This target is an Asp23/Gls24 family envelope stress response protein from Shuttleworthia, and the sequence shown may be only one domain of it: MAENHFAINEGVNVANDVFSIIAGLAACEVDGVSSLGGNLDAGSISKTTSSKLSRSVRLVRADDNTLRVAIIINLEFGYEIPKVCAQVQDRIKTTVENMTGLKVSEVNVRVEGVRLS
The binder is a nanobody, numbered straight along its chain, and it starts as: QVQLVESGGGLVQAGGSLRLSCAASGSISSIVLMGWYRQAPGKQRDFLAVIADSGQIAYADSVKGRFTISRDNAKNTAYLQMNSLKVEDTAVYYCAASPTYSGPFQYWGQGTQVTVSS
Every structure and every outcome described here is a computed prediction; none has been measured at the bench.

Could you give me your best estimate of whether Y101→E strengthens, weakens or preserves binding to the target? Y101 sits in CDR3 of the binder, the starting design and so the first running best. The model of that complex is too uncertain to say what the tyrosine touches. The substitution is predicted to weaken binding, and the running best stays as it is. The mutant's contacts are just as unclear. A likely reason is that glutamate gives up an aromatic ring and brings a negative charge, a poor trade if the tyrosine rests on a greasy surface.

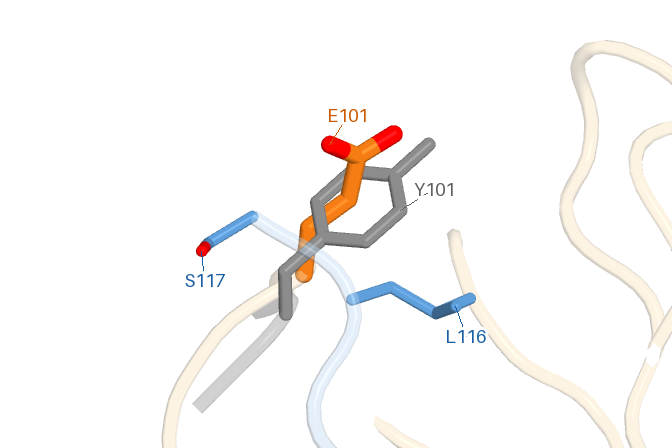
Close-up of Y101→E, with the old side chain in gray, the new one in orange and the target's L116 and S117 in blue. The close-ups each come from a single predicted structure, whose polar contacts are dashed; the text follows the consensus of the predictions, so the two can differ.

Rank F105→L against the running best: which binds the target more strongly? F105 is near the end of CDR3, and its contacts can't be read reliably from the model. Neither, by prediction: the two look about equivalent, so F105 is kept. The mutant's placement is no clearer. Leucine is smaller than phenylalanine and has no ring, but it is still a sizeable hydrophobic side chain, which may be enough here.

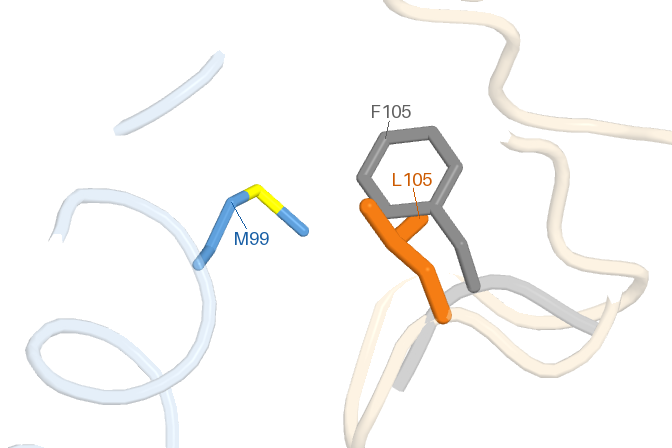
Close-up of F105→L, with the target's M99 drawn.

Should I expect L33→T to leave binding to the target intact, or change it? L33 belongs to CDR1, and the model doesn't settle which target residues it meets. Expect a change for the worse, according to the prediction; leucine stays. Threonine's own contacts are also unresolved. It is smaller and carries a hydroxyl, so the probable cost is lost hydrophobic surface.

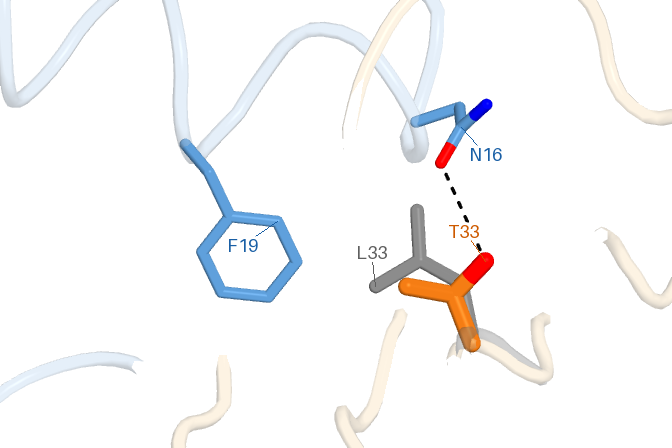
Close-up of L33→T, with the target's N16 and F19 drawn.

Could you please describe how the A58→L mutant fares against the target compared with the running best? A58 is in CDR2. It is a very small side chain, and its surroundings at the interface are uncertain in the model. The mutant is predicted to fare worse, so alanine remains. No dependable contacts can be listed for the leucine either. Greasiness alone evidently doesn't help at this position; the extra bulk may be hard to fit.

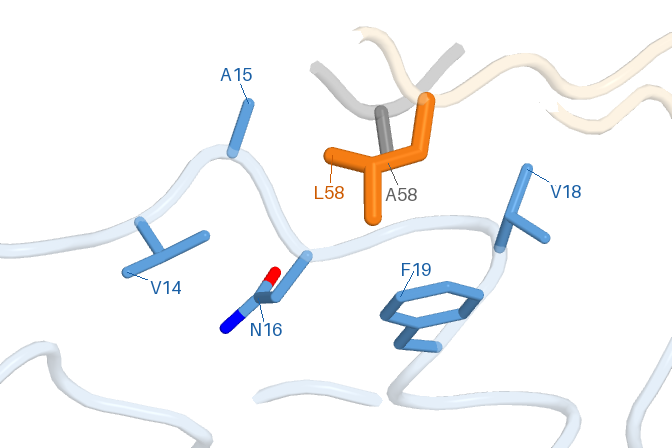
Close-up of A58→L, with the target's V14, A15, N16, V18 and F19 drawn.

How is binding affected by Y101→L? This is the CDR3 tyrosine again, in an otherwise unchanged binder, and its contacts are still unknown. Negatively, the prediction says, and the tyrosine is kept. The leucine's partners are equally uncertain. Leucine is hydrophobic and uncharged, so charge can't be the whole story behind the earlier glutamate result. What both substitutions remove is the aromatic ring with its hydroxyl.

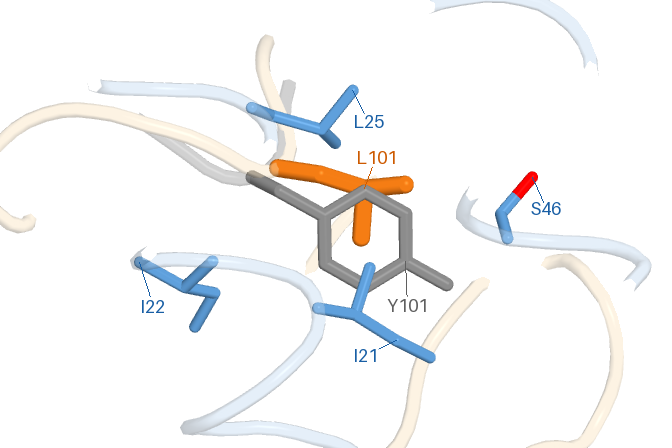
Close-up of Y101→L, with the target's I21, I22, L25 and S46 drawn.

If Y101→Q went into the binder, would the complex with the target be more or less stable? The same tyrosine is replaced, this time by a neutral, polar side chain, and there is still no trustworthy view of what it touches. Less stable, by prediction, and the running best is unchanged. The new contacts can't be read with confidence. Glutamine can form hydrogen bonds but has no ring, so the result fits the idea that polarity alone doesn't replace tyrosine.

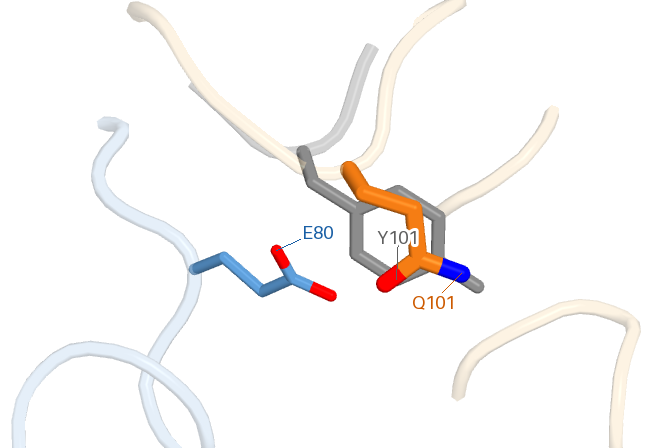
Close-up of Y101→Q, with the target's E80 drawn.

Is V50→W likely to strengthen, weaken or preserve binding to the target? V50 lies at the start of CDR2, and its role at the interface is not resolved in the model. The best estimate is that the substitution weakens predicted binding, so valine stays. The tryptophan's contacts remain unclear too. Tryptophan is far larger than valine, and a side chain of that size may disturb its neighbors, though the model can't confirm this.

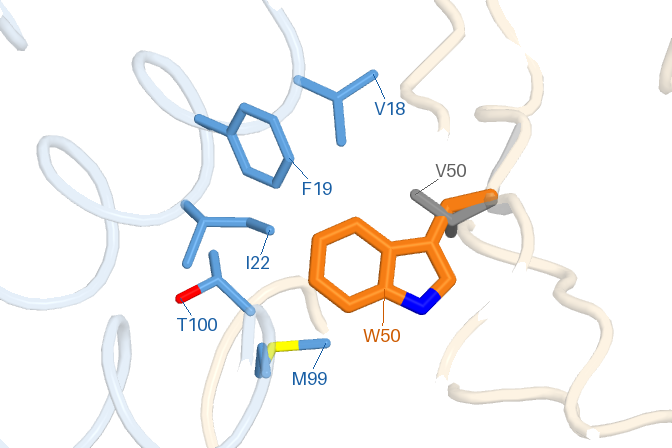
Close-up of V50→W, with the target's V18, F19, I22, M99 and T100 drawn.

Put A58→I beside the running best: which of the two binds the target more strongly? The CDR2 alanine is enlarged once more, here with a side chain that branches close to the backbone. Its contacts are still undetermined. The running best is predicted to bind more strongly, and A58 is retained. Nothing firm can be said about where the isoleucine lands. With leucine and isoleucine both disfavored, small size looks like the property that matters at this position.

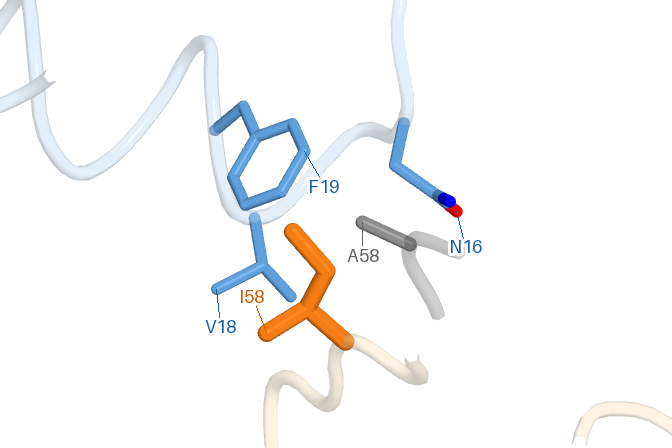
Close-up of A58→I, with the target's N16, V18 and F19 drawn.

Should F105→V leave binding to the target intact, or change it? F105 is the CDR3 phenylalanine that was replaced by leucine earlier, and its partners are still uncertain. The predicted change is for the worse, and phenylalanine stays. The valine's contacts are no better defined. Valine is hydrophobic like leucine but smaller, so the position may need a certain amount of greasy bulk more than it needs a ring.

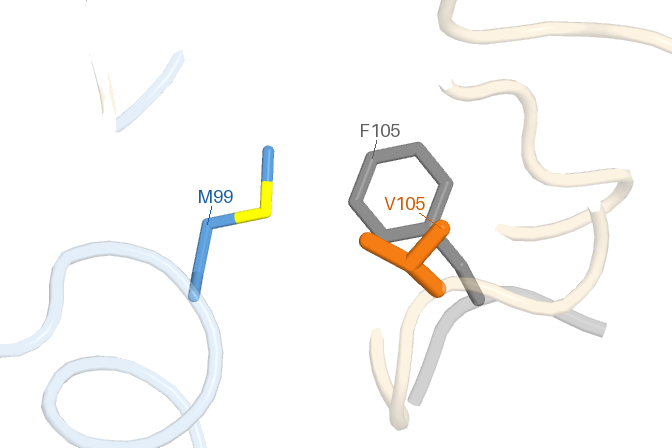
Close-up of F105→V, with the target's M99 drawn.

How does the Q56→E mutant fare against the target compared with the running best? Q56 is a polar residue in CDR2, and the model gives no reliable account of its contacts. The mutant is predicted to fare about equally, so glutamine is kept. Its contacts are also unresolved. Glutamate is close to glutamine in size and is still polar, and the added negative charge appears to do neither good nor harm.

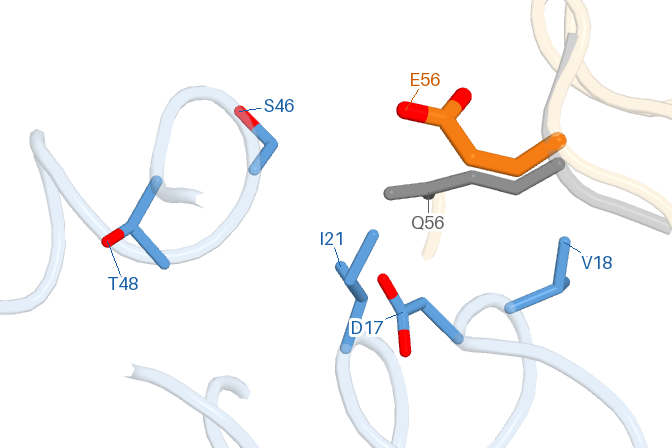
Close-up of Q56→E, with the target's D17, V18, I21, S46 and T48 drawn.

And how is binding affected by Q56→Y? The same CDR2 glutamine now gives way to a large aromatic side chain, with its original contacts still unknown. Negatively, by prediction, so Q56 remains. The tyrosine's partners can't be named with confidence. It is bulkier than glutamine and mostly hydrophobic, which may suit this spot less well than a slim polar chain.

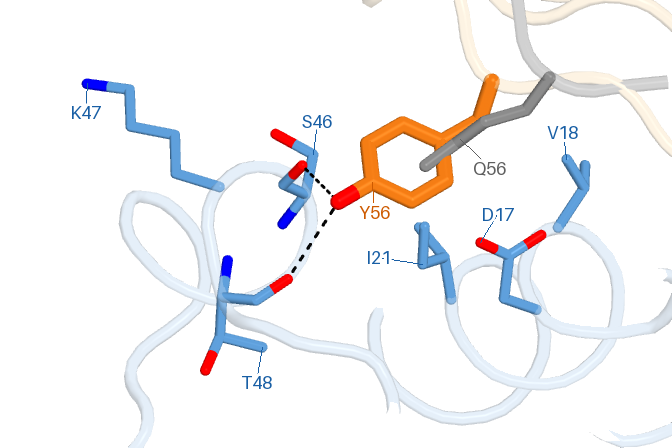
Close-up of Q56→Y, with the target's D17, V18, I21, S46, K47 and T48 drawn.

Suppose P104→G went into the binder: would the complex with the target be more or less stable? P104 is in CDR3, next to F105, and what it touches is not clear from the model. More stable, the prediction says, and the substitution is carried forward: the running best now has G104. In the new model G104 makes only light contact with the target's T95, N98 and M99. Since glycine has no side chain to offer, the gain more likely comes from a freer backbone than from new contacts of its own.

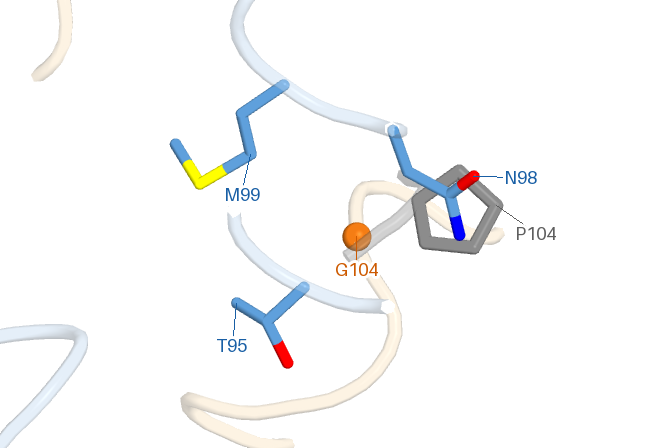
Close-up of P104→G, with the target's T95, N98 and M99 drawn.

What is your best estimate for S102→G: does it strengthen, weaken or preserve binding to the target? S102 is also in CDR3, and its contacts can now be read. It lies against the target's A26 and hydrogen-bonds to E29. The substitution is predicted to strengthen binding by a large margin, so G102 joins G104 in the running best. The binder's placement shifts, and G102 now uses its backbone to hydrogen-bond with the target's E29 and R91. The serine side chain is lost, but glycine's flexibility may let the loop settle into this arrangement.

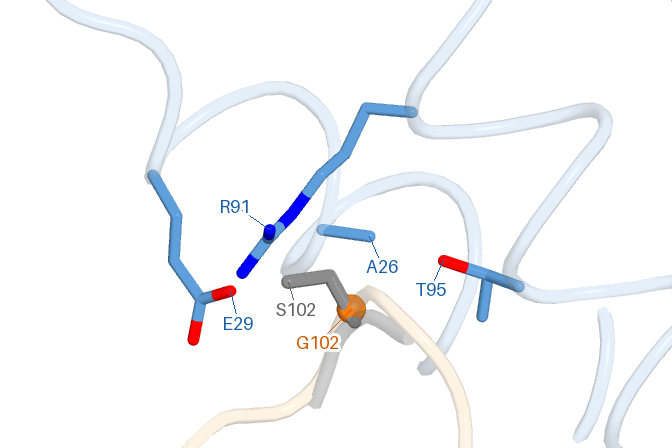
Close-up of S102→G, with the target's A26, E29, R91 and T95 drawn.

Rank Q56→K against the running best: which is the stronger binder? In the current model Q56 lies against the target's I21, and its side chain hydrogen-bonds to the backbone of S46. The running best is predicted to be much the stronger, and Q56 is kept. K56 still rests on I21 but no longer makes the hydrogen bond to S46, and G102 elsewhere loses its bond to R91. Lysine is polar too, so polarity isn't sufficient here; its positive charge may be part of the problem.

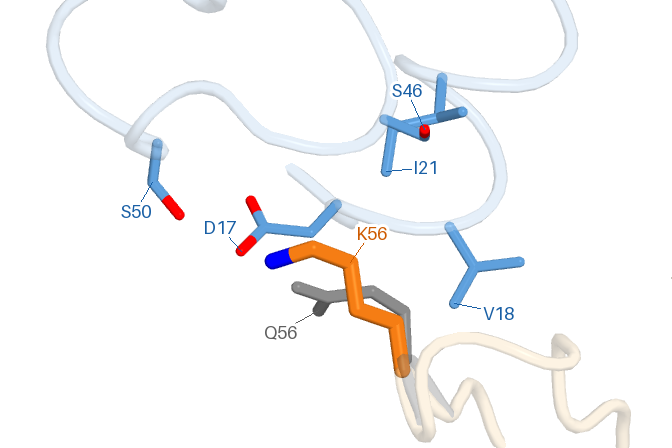
Close-up of Q56→K, with the target's D17, V18, I21, S46 and S50 drawn.

Should I expect Y101→V to leave binding to the target intact, or change it? In the running best, Y101 packs against the target's L25 and E29, and its backbone hydrogen-bonds to E29. Expect a change for the worse, and a large one, by prediction; the tyrosine stays. The binder shifts again. V101 meets L25, A26 and T95 and keeps the backbone bond to E29, but Q56 loses its bond to S46 and G102 its bond to R91. Valine is much smaller than tyrosine, so it probably fills this part of the interface less well.

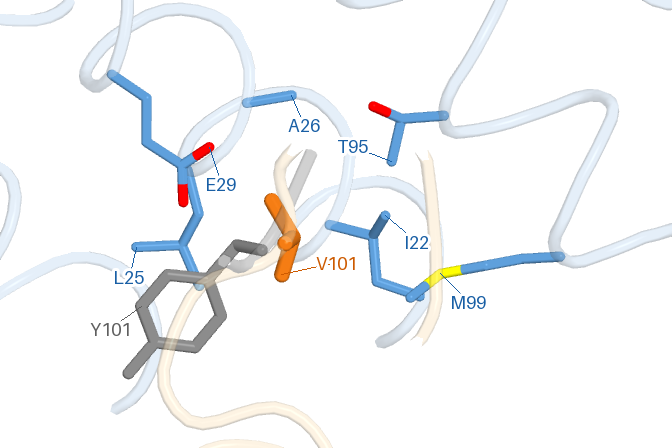
Close-up of Y101→V, with the target's I22, L25, A26, E29, T95 and M99 drawn.

How would you describe the A52→L mutant against the target, compared with the running best? A52 is in CDR2, and the small alanine has no lasting contact with the target. The mutant is predicted to fare far better, so L52 is carried forward alongside G102 and G104. The leucine packs on the target's I22, and Q56 now also lies against S46. The likely reason is simple: a larger hydrophobic side chain reaches a hydrophobic residue that alanine left uncovered.

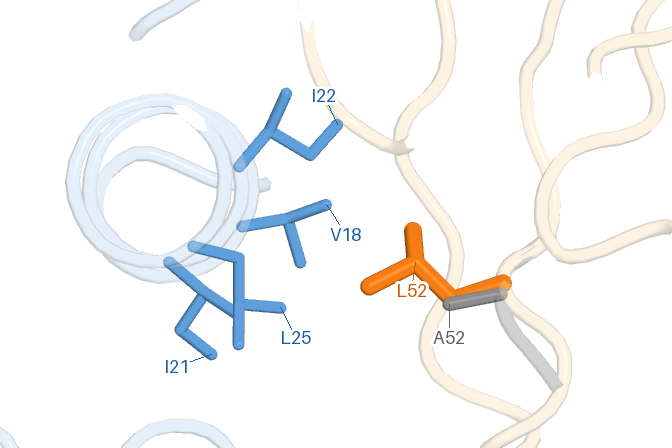
Close-up of A52→L, with the target's V18, I21, I22 and L25 drawn.

How is binding affected by Y101→V now that L52 is in place? Y101 still packs on the target's L25 and E29, with its backbone hydrogen-bonded to E29. Negatively, the prediction says, and tyrosine is kept. V101 touches I22, L25 and A26 and holds the backbone bond to E29. L33 gains contact with M99 and L52 with I21, while Q56 no longer packs on S46 and G102 loses its bond to R91. The new hydrophobic contacts don't appear to make up for the lost ring and the polar contacts lost elsewhere.

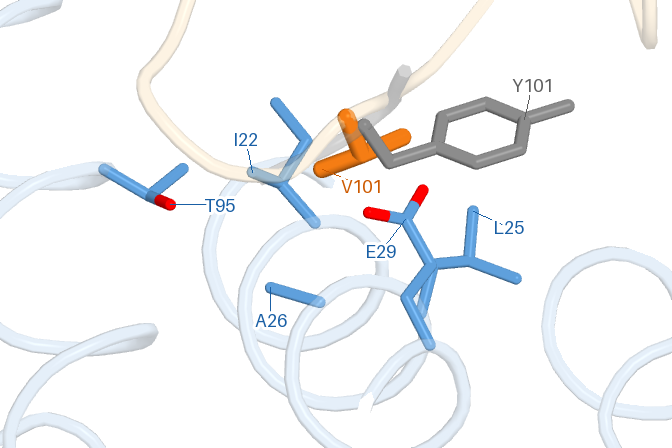
Close-up of Y101→V in the binder carrying L52, with the target's I22, L25, A26, E29 and T95 drawn.

Would Y101→N make the complex with the target more or less stable? The residue replaced is the same, with the same contacts to L25 and E29. Far less stable, by prediction, so the running best stands. N101 touches only L25, and its backbone bond to E29 is gone. L33 picks up M99, but L52 loses I22, Q56 loses its packing on S46, and G102 loses its bond to E29. Asparagine is small and polar, a weak substitute for a large aromatic side chain beside a leucine.

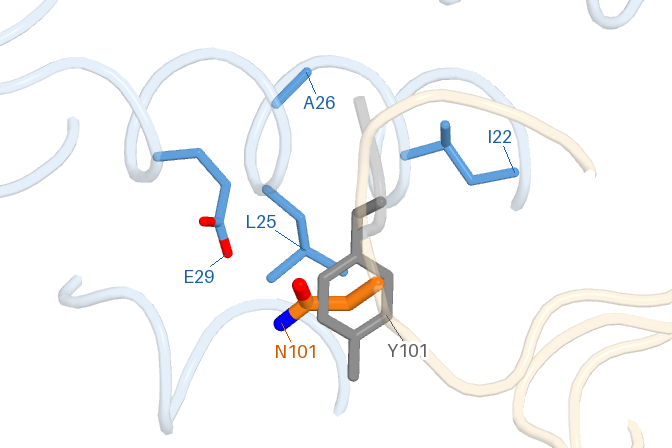
Close-up of Y101→N, with the target's I22, L25, A26 and E29 drawn.

The overall best design is therefore the starting binder with P104→G, S102→G and A52→L, predicted to bind far better than the start: QVQLVESGGGLVQAGGSLRLSCAASGSISSIVLMGWYRQAPGKQRDFLAVILDSGQIAYADSVKGRFTISRDNAKNTAYLQMNSLKVEDTAVYYCAASPTYGGGFQYWGQGTQVTVSS

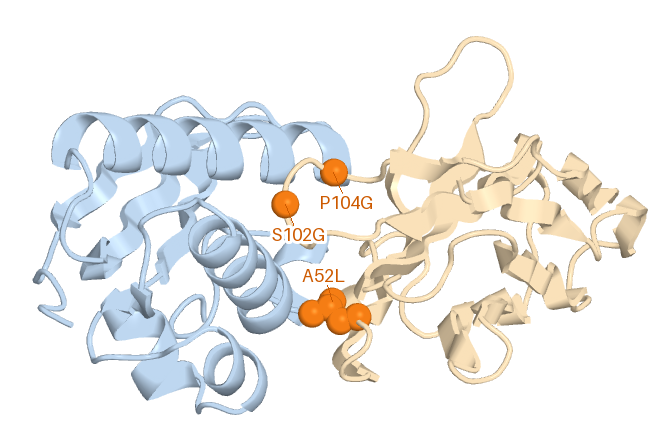
The whole final complex, with the target in pale blue, the binder in pale orange and the side chains that differ from the start as orange spheres.

What, then, does this target want from a binder? Its modelled site is mostly helical and largely greasy, with polar groups around it. The predictions favor hydrophobic side chains facing the greasy part: the binder's L33 and L52 both pack on the target's I22, F47 on F19, and F105 on M99. At position 33 threonine is disfavored. At 105 leucine does about as well as phenylalanine, while the smaller valine does not. Position 52 rewards leucine over alanine, but no other large side chain is tried there.

Greasy bulk isn't welcome everywhere. A58 sits against the target's V18 and F19, and both larger hydrophobic replacements are predicted to be worse, so the predictions favor keeping it small. Tryptophan at position 50 is also best avoided.

Position 101 calls for tyrosine, which packs on L25 and E29. Glutamate, glutamine, leucine, valine and asparagine all fall short in the predictions, and none of them has an aromatic ring. Other aromatic residues are untested, so the need for a ring remains an inference.

Position 56 favors a neutral polar glutamine, which bonds to the backbone of S46. Glutamate looks equivalent in the early, uncertain models, whereas tyrosine is worse and lysine far worse.

In CDR3, the predictions favor glycine at 102 and 104. The backbones of G102 and G103 hydrogen-bond to the target, the first with E29 and R91, the second with T95 and N98. Flexibility is a reasonable explanation for the gains, not a demonstrated one. Y37 also contributes, packing on M99 and bonding to its backbone, but it was never varied, and neither were F47 and G103, so their importance rests on contacts alone. The early comparisons, made before the model gave a clear placement, deserve the most caution.